# Editing an antibody Fv against a bacterial 4Fe-4S ferredoxin-type protein

The target was a bacterial 4Fe-4S ferredoxin-type domain-containing protein.

Target sequence: MRRVTPDTIAVVDLAVCDRCGLCLPLCPPEAIHLELNILTVDDATCTGCEKCVAPCPVGALAMTPLTPDSRLLTPSHAGR

Starting Fv, numbered sequentially along each chain: VH: QVQLVQSGAEVKKPGSSVKVSCKASGGSFSYYLFHWVRQAPGQGLEYLGYILPSYGLTNYNEKFKGRVTITADKSTSTAYMELSSLRSEDTAVYYCARLPGGGGGGGIGYWGQGTMVTVSS VL: DVVMTQSPLSLPVTLGQPASISCRSSQSLDDSYGGNGLYWFQQRPGQSPRRLIYKVSNRDSGVPDRFSGSGSGTDFTLKISRVEAEDVGVYYCMQSLVFPATFGQGTKLEIK

Co-folded model of the target and the binder:
């Protein structure tokens, strides 16, 4: 995969996640946190590498587009 | 860079409700925990609860005995906290905050400017 | 709930001298991946809290290197090697390992 600013980040489906923490050591930039009994992924740190997705035993992680603000290549977004 | 902008100060009577808003900009809204923390005048910080907007998943500090309700509107990137059955001891500055806090650090790291809620008869 | 206990609650310090703030938790904050859910915040007069230190010992961006954090288990410390006038404010420790997040009582740092 080419090195660029990521278009996608890993996000967790908390209805599926069993909070086992297996994905934490699999994330090279350490973007994944388990706090308040909730797994979260820090958008500022995630590189979009997808290494955490396939190893999740319950399939709780998926790649999702960054927010509209993070995807803006043009000045305005009001639907134009 | 994430910014959290809260609604303005409010003065309320005992027994009424208040709803404070927190608009997020400059980052993802749906996939992060948005927290509410309050601070009575001259006192420390007290945690109320969170919402994860993507699922509407909430959790509330039991100390508030069901008086707090946290909601979110993904279309406006805005979280809300409503506190009902107000008492004089609910007079405080109410903060919204995001977890994780960015920069790889985890924890609460982005804070709103605070909303003063005064409860007086 | 995890009880977080800070000492001292009031900390008058001579400008240029060191300061040390203790935080003790009612249960271990060690996690299974070697991290700790312990954070330090600074609140200057009239301002929102600002994260200083995340996960025990890591300085947040823009935090001067005179601030340092240490500890493990139930005992944690924030140190300021040389207090400056801009350091006036209240310092809080927080745990976010288990729900609900809980804060220490705060330590008011003043220049005497």
């Amino acid at each position: 995969m080419r090195r660029v600013t990521p278009d996608t980040i890993a996000v967790v489906d908390l209805a599926v996640c069993d909070r086992c923490g297996l994905c934490l050591p699999l994330c090279p930039p350490e973007a994944i946190h388990l706090e308040l009994n909730i797994l979260t992924v820090d958008d500022a740190t995630c590189t979009g590498c997808e290494k955490c997705v396939a190893p999740c035993p319950v399939g709780a992680l998926a790649m999702t587009p960054l927010t509209p603000d993070s995807r803006l290549l043009t000045p305005s977004h009001a639907g134009r | 860079q994430v910014q959290l902008v809260q609604s303005g100060a409010e003065v309320k009577k005992p027994g009424s409700s208040v709803k404070v808003s927190c608009k997020a900009s400059g980052g993802s809204f749906s996939y992060y925990l948005f927290h509410w923390v309050r601070q009575a005048p001259g006192q420390g910080l007290e945690y109320l609860g969170y919402i994860l907007p993507s699922y509407g998943l909430t959790n509330y500090n039991e100390k508030f005995k069901g008086r707090v309700t946290i909601t979110a509107d993904k279309s406006t990137s805005t979280a809300y906290m409503e506190l009902s059955s107000l008492r004089s001891e609910d007079t405080a500055v109410y903060y919204c905050a995001r977890l994780p806090g960015g920069g790889g650090g985890g924890g609460i790291g982005y804070w709103g400017q605070g909303t003063m809620v005064t409860v007086s008869s | 709930d995890v009880v977080m206990t800070q000492s001292p609650l009031s900390l008058p310090v001579t400008l240029g001298q060191p300061a040390s703030i203790s935080c003790r938790s009612s249960q271990s904050l060690d996690d299974s991946y070697g991290g700790n859910g312990l954070y330090w915040f600074q609140q200057r007069p009239g301002q929102s809290p600002r994260r200083l230190i995340y996960k025990v010992s890591n300085r947040d961006s823009g935090v001067p290197d005179r601030f340092s954090g240490s500890g493990s288990g139930t005992d944690f410390t924030l140190k300021i090697s040389r207090v400056e006038a801009e350091d006036v404010g209240v310092y809080y420790c927080m745990q976010s390992l288990v729900f609900p997040a809980t804060f220490g009582q705060g330590t008011k740092l003043e220049i005497k």

All structures here were computed rather than measured, and each effect on binding was a prediction drawn from how a model judged the interface.

## Design 1: VL Y33M

The model suggested that VL Y33M left affinity for the target about where it was. In CDR-L1, VL Tyr33 had hydrogen bonded to the backbone of target Cys20 and rested against Gly21 and Leu24. Methionine, which has neither the hydroxyl nor the ring, kept only the Gly21 contact.

A new hydrogen bond from the VH Gly102 backbone to target Asp42 may have offset the loss. The starting Fv remained the template, meaning the best design so far and the base for the next edits.

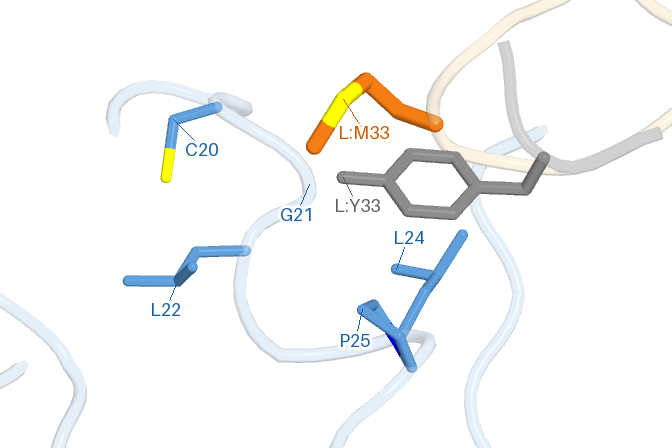
VL Y33M near target Cys20, Gly21 and Leu24, with the old side chain in gray, the new one in orange and target residues in blue. These views use one predicted model apiece and draw its polar contacts as dashes; a bond that most other predictions lack is treated as absent in the text.

## Design 2: VH L57M

The predicted outcome of VH L57M for engagement of the target was essentially no change. This CDR-H2 leucine had only grazed target Leu14 and Ile38, and the longer methionine settled against both. Meanwhile, VH Leu99 lost contact with target Glu35. The closer hydrophobic fit brought no net benefit, and the edit was dropped.

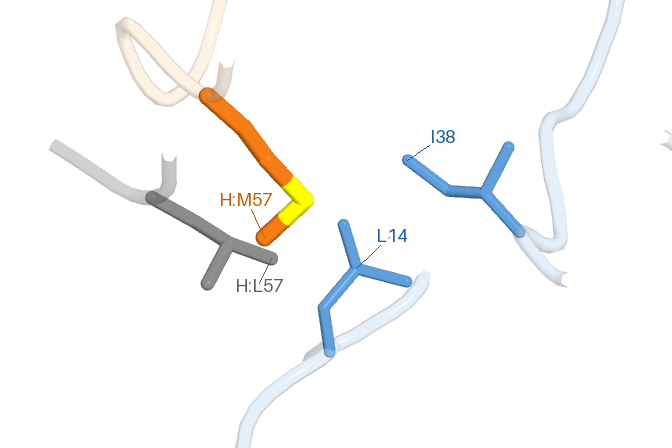
VH L57M beside target Leu14 and Ile38.

## Design 3: VL Y33F

Relative to the template, VL Y33F made the predicted interaction neither stronger nor weaker. Without its hydroxyl, the ring lost the hydrogen bond to target Cys20. It stayed on target Gly21 and exchanged Leu24 for Leu22 and Pro25. Taken with the methionine result, this suggested that the hydrogen bond was dispensable. The template kept its tyrosine.

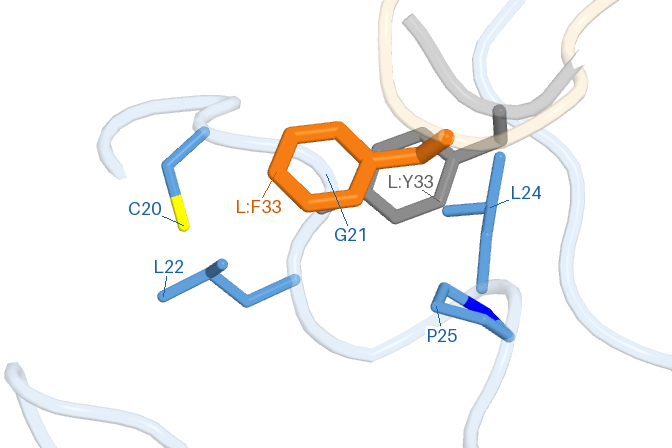
VL Y33F near target Cys20, Gly21, Leu22, Leu24 and Pro25.

## Design 4: VH L99R

The model suggested that VH L99R raised affinity for the target. In CDR-H3, VH Leu99 had leaned on target Glu35, putting a hydrocarbon side chain beside an acid. Arginine instead formed a salt bridge with target Asp42, hydrogen bonded to Thr40 and lay against His33. Its positive charge and hydrogen bond donors probably suited this acidic, polar patch better.

Elsewhere, VH Tyr31 gained contact with target Asp43, VH Tyr55 settled onto target Val12, and the VL Phe99 backbone hydrogen bonded to target Asn37. As the only edit, L99R could be credited with the gain, and this design became the template.

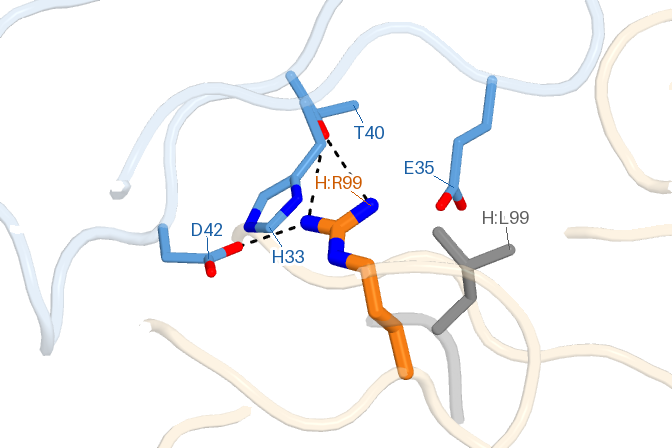
VH L99R among target His33, Glu35, Thr40 and Asp42, with the old binder superimposed on the new pose.

## Design 5: VH Y31F, VL G37H and VL V98P

The predicted outcome of combining VH Y31F, VL G37H and VL V98P was improved engagement. Little changed at the edited sites. VH Phe31 in CDR-H1 met target Ile9 and Asp43, as tyrosine had. VL His37 in CDR-L1 brushed target Leu34 and Glu35, where glycine had made no consistent contact. VL Pro98 in CDR-L3 skimmed target Leu36 and Asn37, like the valine before it.

The clearer gains were in CDR-H2, where VH Tyr50 hydrogen bonded to the backbone of target Leu36 and VH Leu52 met target Ile38. The contacts that VH Tyr55 and VL Phe99 had just gained disappeared. Replacing a glycine and adding a proline may have steadied the VL loops, but no edit was tested alone. All three entered the template.

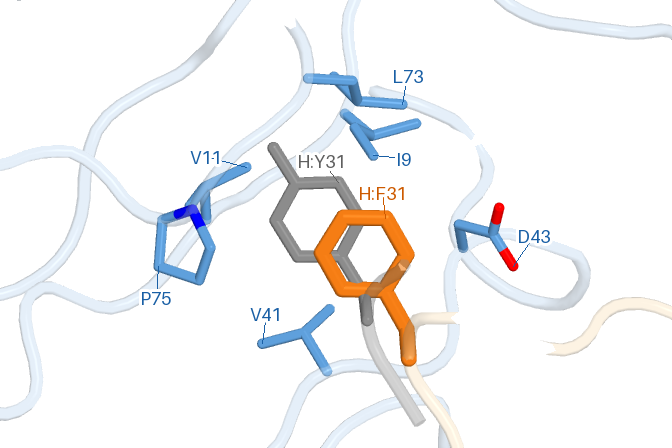
VH Y31F near target Ile9, Val11 and Asp43.

## Design 6: VH F31Y, VL F99L and VL A101V

Relative to the template, VH F31Y, VL F99L and VL A101V made the predicted interaction far weaker. In CDR-L3, VL Phe99 had covered target Leu36 and Asn37, whereas leucine reached only Leu36. VL Val101 touched Leu36 as alanine had, and VH Tyr31 added target Val11.

VH Tyr50 lost its bond to the target Leu36 backbone, VH Leu33 left target Ile38, and VL Tyr33 shifted its contacts. Reshaping the side chains around Leu36 may have disturbed how that target loop sat in the Fv. None of the edits was kept.

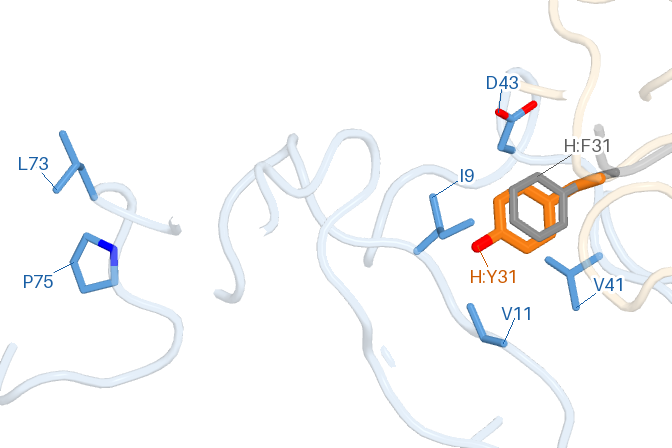
VH F31Y near target Ile9, Val11 and Asp43.

## Design 7: VH F31Y, Y55E and R99L

The model suggested that VH F31Y, Y55E and R99L left affinity far lower than before. By this stage, VH Arg99 bridged to target Glu35 as well as Asp42. Leucine gave up those salt bridges and the bond to Thr40, and only grazed His33 and Asp42.

In CDR-H2, VH Tyr55 had bonded to the target Val12 backbone and rested on Leu14, but glutamate hardly reached either. VH Tyr31 traded target Asp43 for Val11. Removing a positive charge and placing an acid beside hydrophobic residues were both plausible causes. New hydrogen bonds to target Glu35 and Asp43 did not compensate, and the template stood.

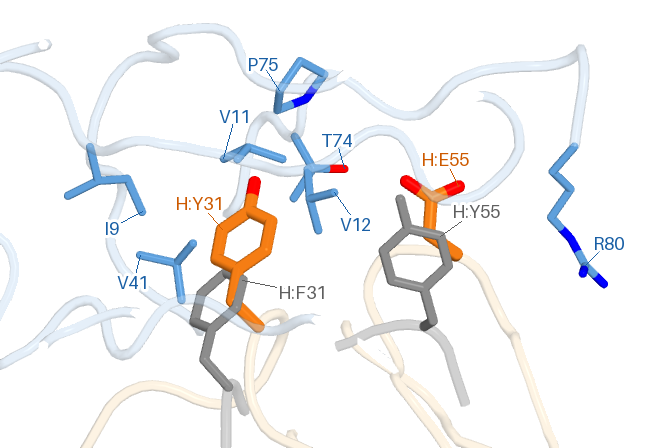
VH F31Y and Y55E near target Ile9, Val11 and Val12.

## Design 8: VH F31Y, VH R99E and VL H37E

The predicted outcome of VH F31Y, VH R99E and VL H37E was a large loss of engagement. The model could not place this Fv reliably, so its contacts could not be read. In the template, VH Arg99 paired with target Glu35 and Asp42, and VL His37 also lay near Glu35. Glutamates at those sites would probably have been repelled. The edits were discarded.

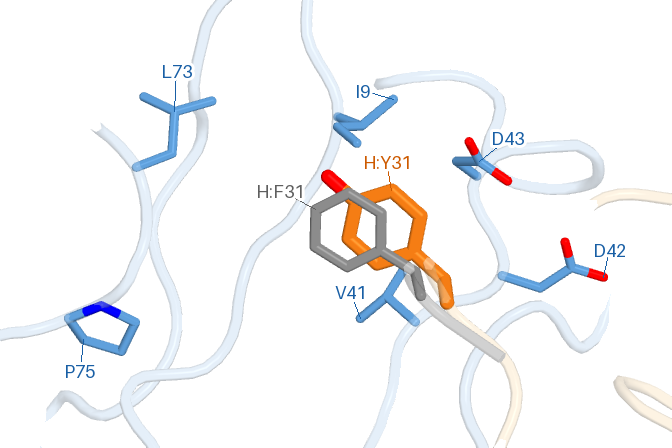
VH F31Y with target Ile9, Asp42 and Asp43.

## Design 9: VH L33Q, G105L and G107S

Compared with the template, VH L33Q, G105L and G107S made the modelled interaction much weaker. Again no trustworthy pose emerged, leaving only the old contacts as clues. VH Leu33 in CDR-H1 had rested on target Ile38, a hydrophobic partner less suited to glutamine.

In CDR-H3, VH Gly105 had skimmed target His33, and the VH Gly107 backbone had bonded to target Glu35. Side chains there might have crowded the interface or changed the loop's shape. These possibilities could not be separated, and the template was unchanged.

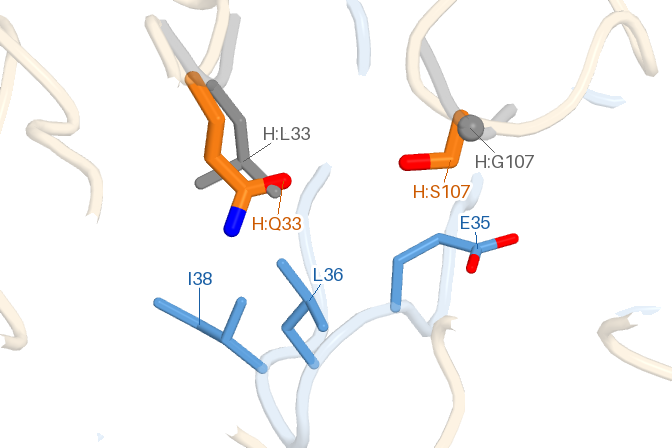
VH L33Q and G107S with target Glu35, Leu36 and Ile38.

## Design 10: VH S54Y and P100R

The model suggested that VH S54Y and P100R together raised affinity. VH Ser54 in CDR-H2 had made no lasting contact, while the larger tyrosine reached target Val11. VH Phe31 also picked up Val11, VH Tyr55 settled on target Val12, and VL Ser96 hydrogen bonded to target Glu35.

In CDR-H3, VH Pro100 had grazed target Asp42, and arginine found no consistent partner. Better coverage of the hydrophobic target strand was the visible explanation, though arginine could have helped through overall charge or loop shape. Both edits joined the template.

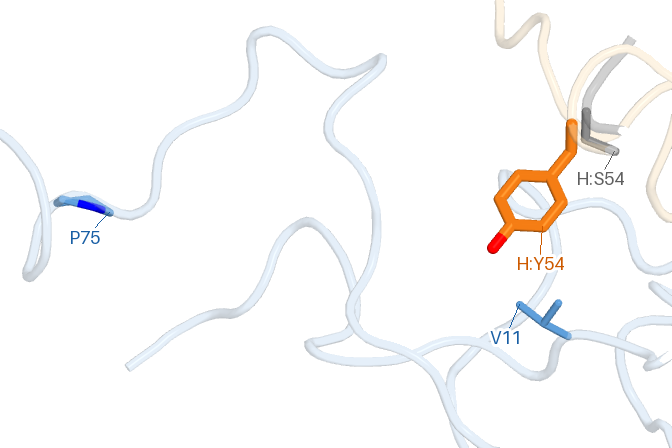
VH S54Y near target Val11 and Pro75.

## Design 11: VH F31Y, Y32R and G103S

For VH F31Y, Y32R and G103S, the predicted outcome was a loss of engagement. In CDR-H1, VH Tyr32 had leaned on target Asp42. Arginine formed salt bridges with target Asp42 and Asp43 and bonded to the Arg80 backbone. VH Tyr31 exchanged target Val11 for Thr67, and VH Ser103 in CDR-H3 lost the glycine's light touch on target Pro29 and Glu30.

Meanwhile, VH Arg99 lost its bridge to Asp42, VH Leu52 left target Thr40, and VL Tyr33 left target Leu22. The new arginine may have competed for an acid that already had a good partner. The edits were not kept.

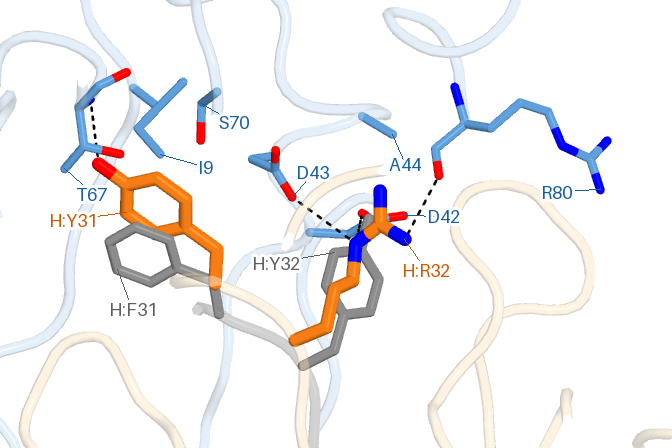
VH F31Y and Y32R near target Ile9, Asp42, Asp43, Thr67 and Arg80.

## Design 12: VH F31Y, VL F99L and VL A101V

Relative to the current template, VH F31Y, VL F99L and VL A101V made the predicted interaction far weaker. These were the edits of design 6, and this time the model found no dependable pose. A poorer fit around target Leu36 and Asn37, where VL Phe99 had rested, remained a plausible cause, but there were no new contacts to check it against. The template stayed as it was.

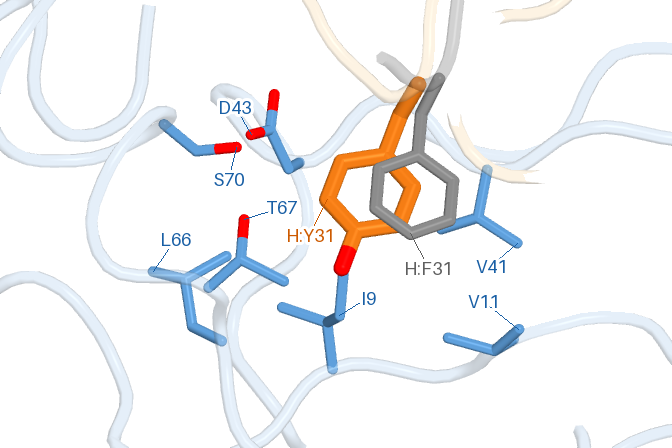
VH F31Y with target Ile9, Val11, Asp43 and Thr67.

## Design 13: VH S28I

The model suggested that VH S28I left affinity far lower. In CDR-H1, VH Ser28 had hydrogen bonded to target Asp43. Isoleucine, with no hydroxyl to offer, pressed against target Asp43 and Leu66 instead.

The effects spread. VH Tyr32 gained hydrogen bonds to target Asp42 and Asp43, and the VH Gly103 backbone bonded to target Thr45. However, VH Arg99 lost its bridge to Asp42, and VH Leu52 left target Thr40. A bulky nonpolar group apparently upset the polar network around these acids. Serine was retained.

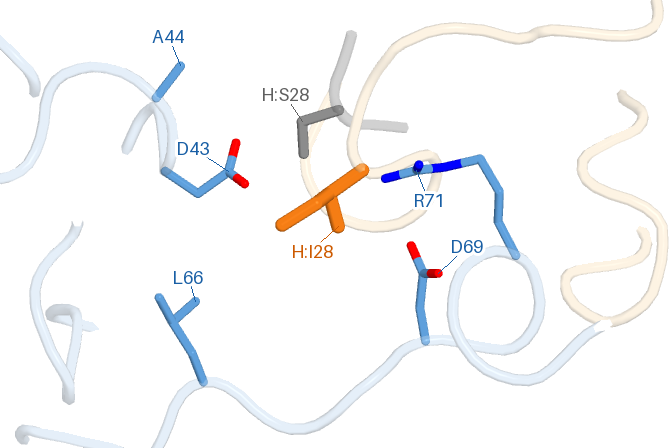
VH S28I near target Asp43, Leu66 and Asp69.

## Design 14: VH F31Y, VH R99L and VL P98V

The predicted outcome of VH F31Y, VH R99L and VL P98V, all reversions to starting residues, was a large loss of engagement. VH Leu99 still touched target His33 but lacked arginine's polar links to Glu35, Thr40 and Asp42. VH Tyr31 swapped target Val11 for Leu66, and VL Val98 brushed only target Leu36.

VH Tyr50 and VL Leu97 also lost their bonds to the Leu36 backbone, though VL His37 and Tyr39 gained bonds to Glu35. Given design 4, removing the arginine probably explained part of the drop. The template stood.

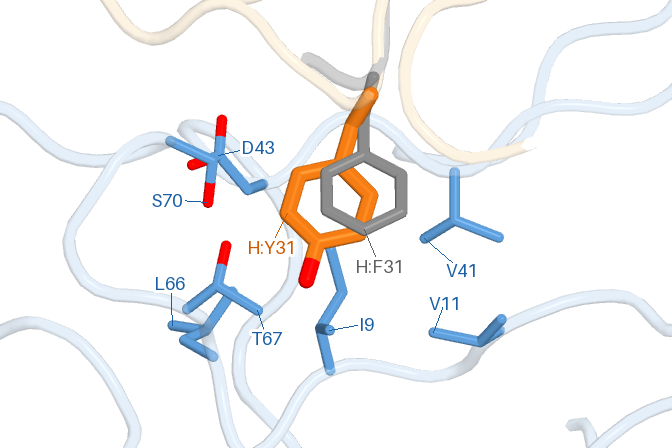
VH F31Y near target Ile9, Val11, Asp43 and Leu66.

## Design 15: VL P100W

Relative to the template, VL P100W made the predicted interaction weaker. Despite its size, tryptophan at this CDR-L3 site only grazed target Leu36, as proline had. VL Phe99 came away from Leu36, VH Tyr50 lost its bond to that residue's backbone, and VL Tyr33 left target Pro25. New contacts elsewhere with target Glu35 and Asn37 did not make up for this. Proline may have mattered mainly for loop shape, and it was kept.

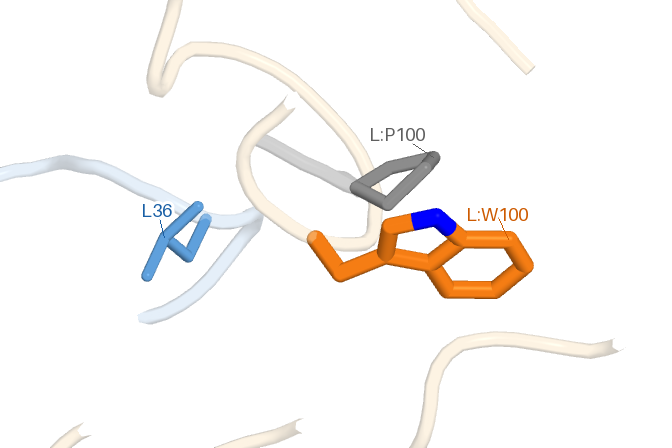
VL P100W beside target Leu36.

## The best design and what the predictions favored

Design 10 was the best overall, carrying VH Y31F, S54Y, L99R and P100R with VL G37H and V98P. Its predicted binding was far better than that of the starting Fv, although confidence in the modelled interface was only moderate.

Final sequence: VH: QVQLVQSGAEVKKPGSSVKVSCKASGGSFSFYLFHWVRQAPGQGLEYLGYILPYYGLTNYNEKFKGRVTITADKSTSTAYMELSSLRSEDTAVYYCARRRGGGGGGGIGYWGQGTMVTVSS VL: DVVMTQSPLSLPVTLGQPASISCRSSQSLDDSYGGNHLYWFQQRPGQSPRRLIYKVSNRDSGVPDRFSGSGSGTDFTLKISRVEAEDVGVYYCMQSLPFPATFGQGTKLEIK

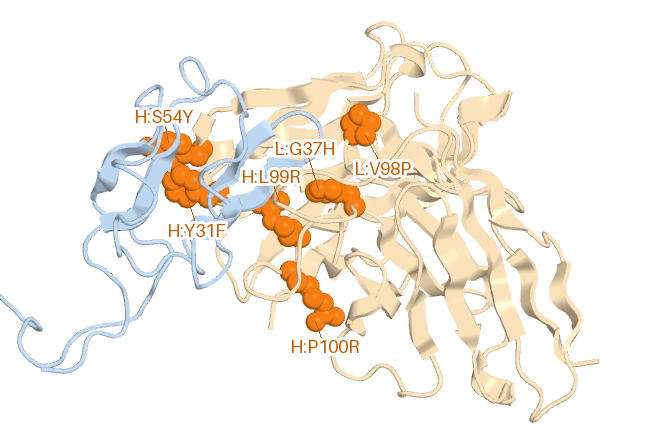
The whole final complex, with the target in pale blue, the Fv in pale orange and side chains that differ from the start as orange spheres.

The predictions favored a specific polar arrangement over the target's acidic patch. Arginine at VH 99 served target Glu35, Thr40 and Asp42, and a small hydrogen bonding serine at VH 28 served target Asp43. Both preferences were supported by single edits.

Around that patch, the favored design placed aromatic rings at VH 31, 54 and 55 over target Ile9, Val11, Val12 and Leu14, and leucines at VH 33, 52 and 57 against target Ile38. Target Leu36 was held by VH Tyr50, VL Phe99 and the backbone of VL Ser96 and Leu97. Most of these were edited only in groups or not at all, so their individual weights remained uncertain. VL 33 tolerated methionine or phenylalanine, and VH 57 tolerated methionine.

The predictions disfavored isoleucine at VH 28 and tryptophan at VL 100. They also went against combinations that brought acids into the interface, removed VH Arg99, put a rival arginine at VH 32, replaced CDR-H3 glycines or reshaped VL 99 and 101. Whenever the salt bridge from VH Arg99 to target Asp42 or the bond from VH Tyr50 to target Leu36 was lost, predicted binding fell, even with new contacts elsewhere.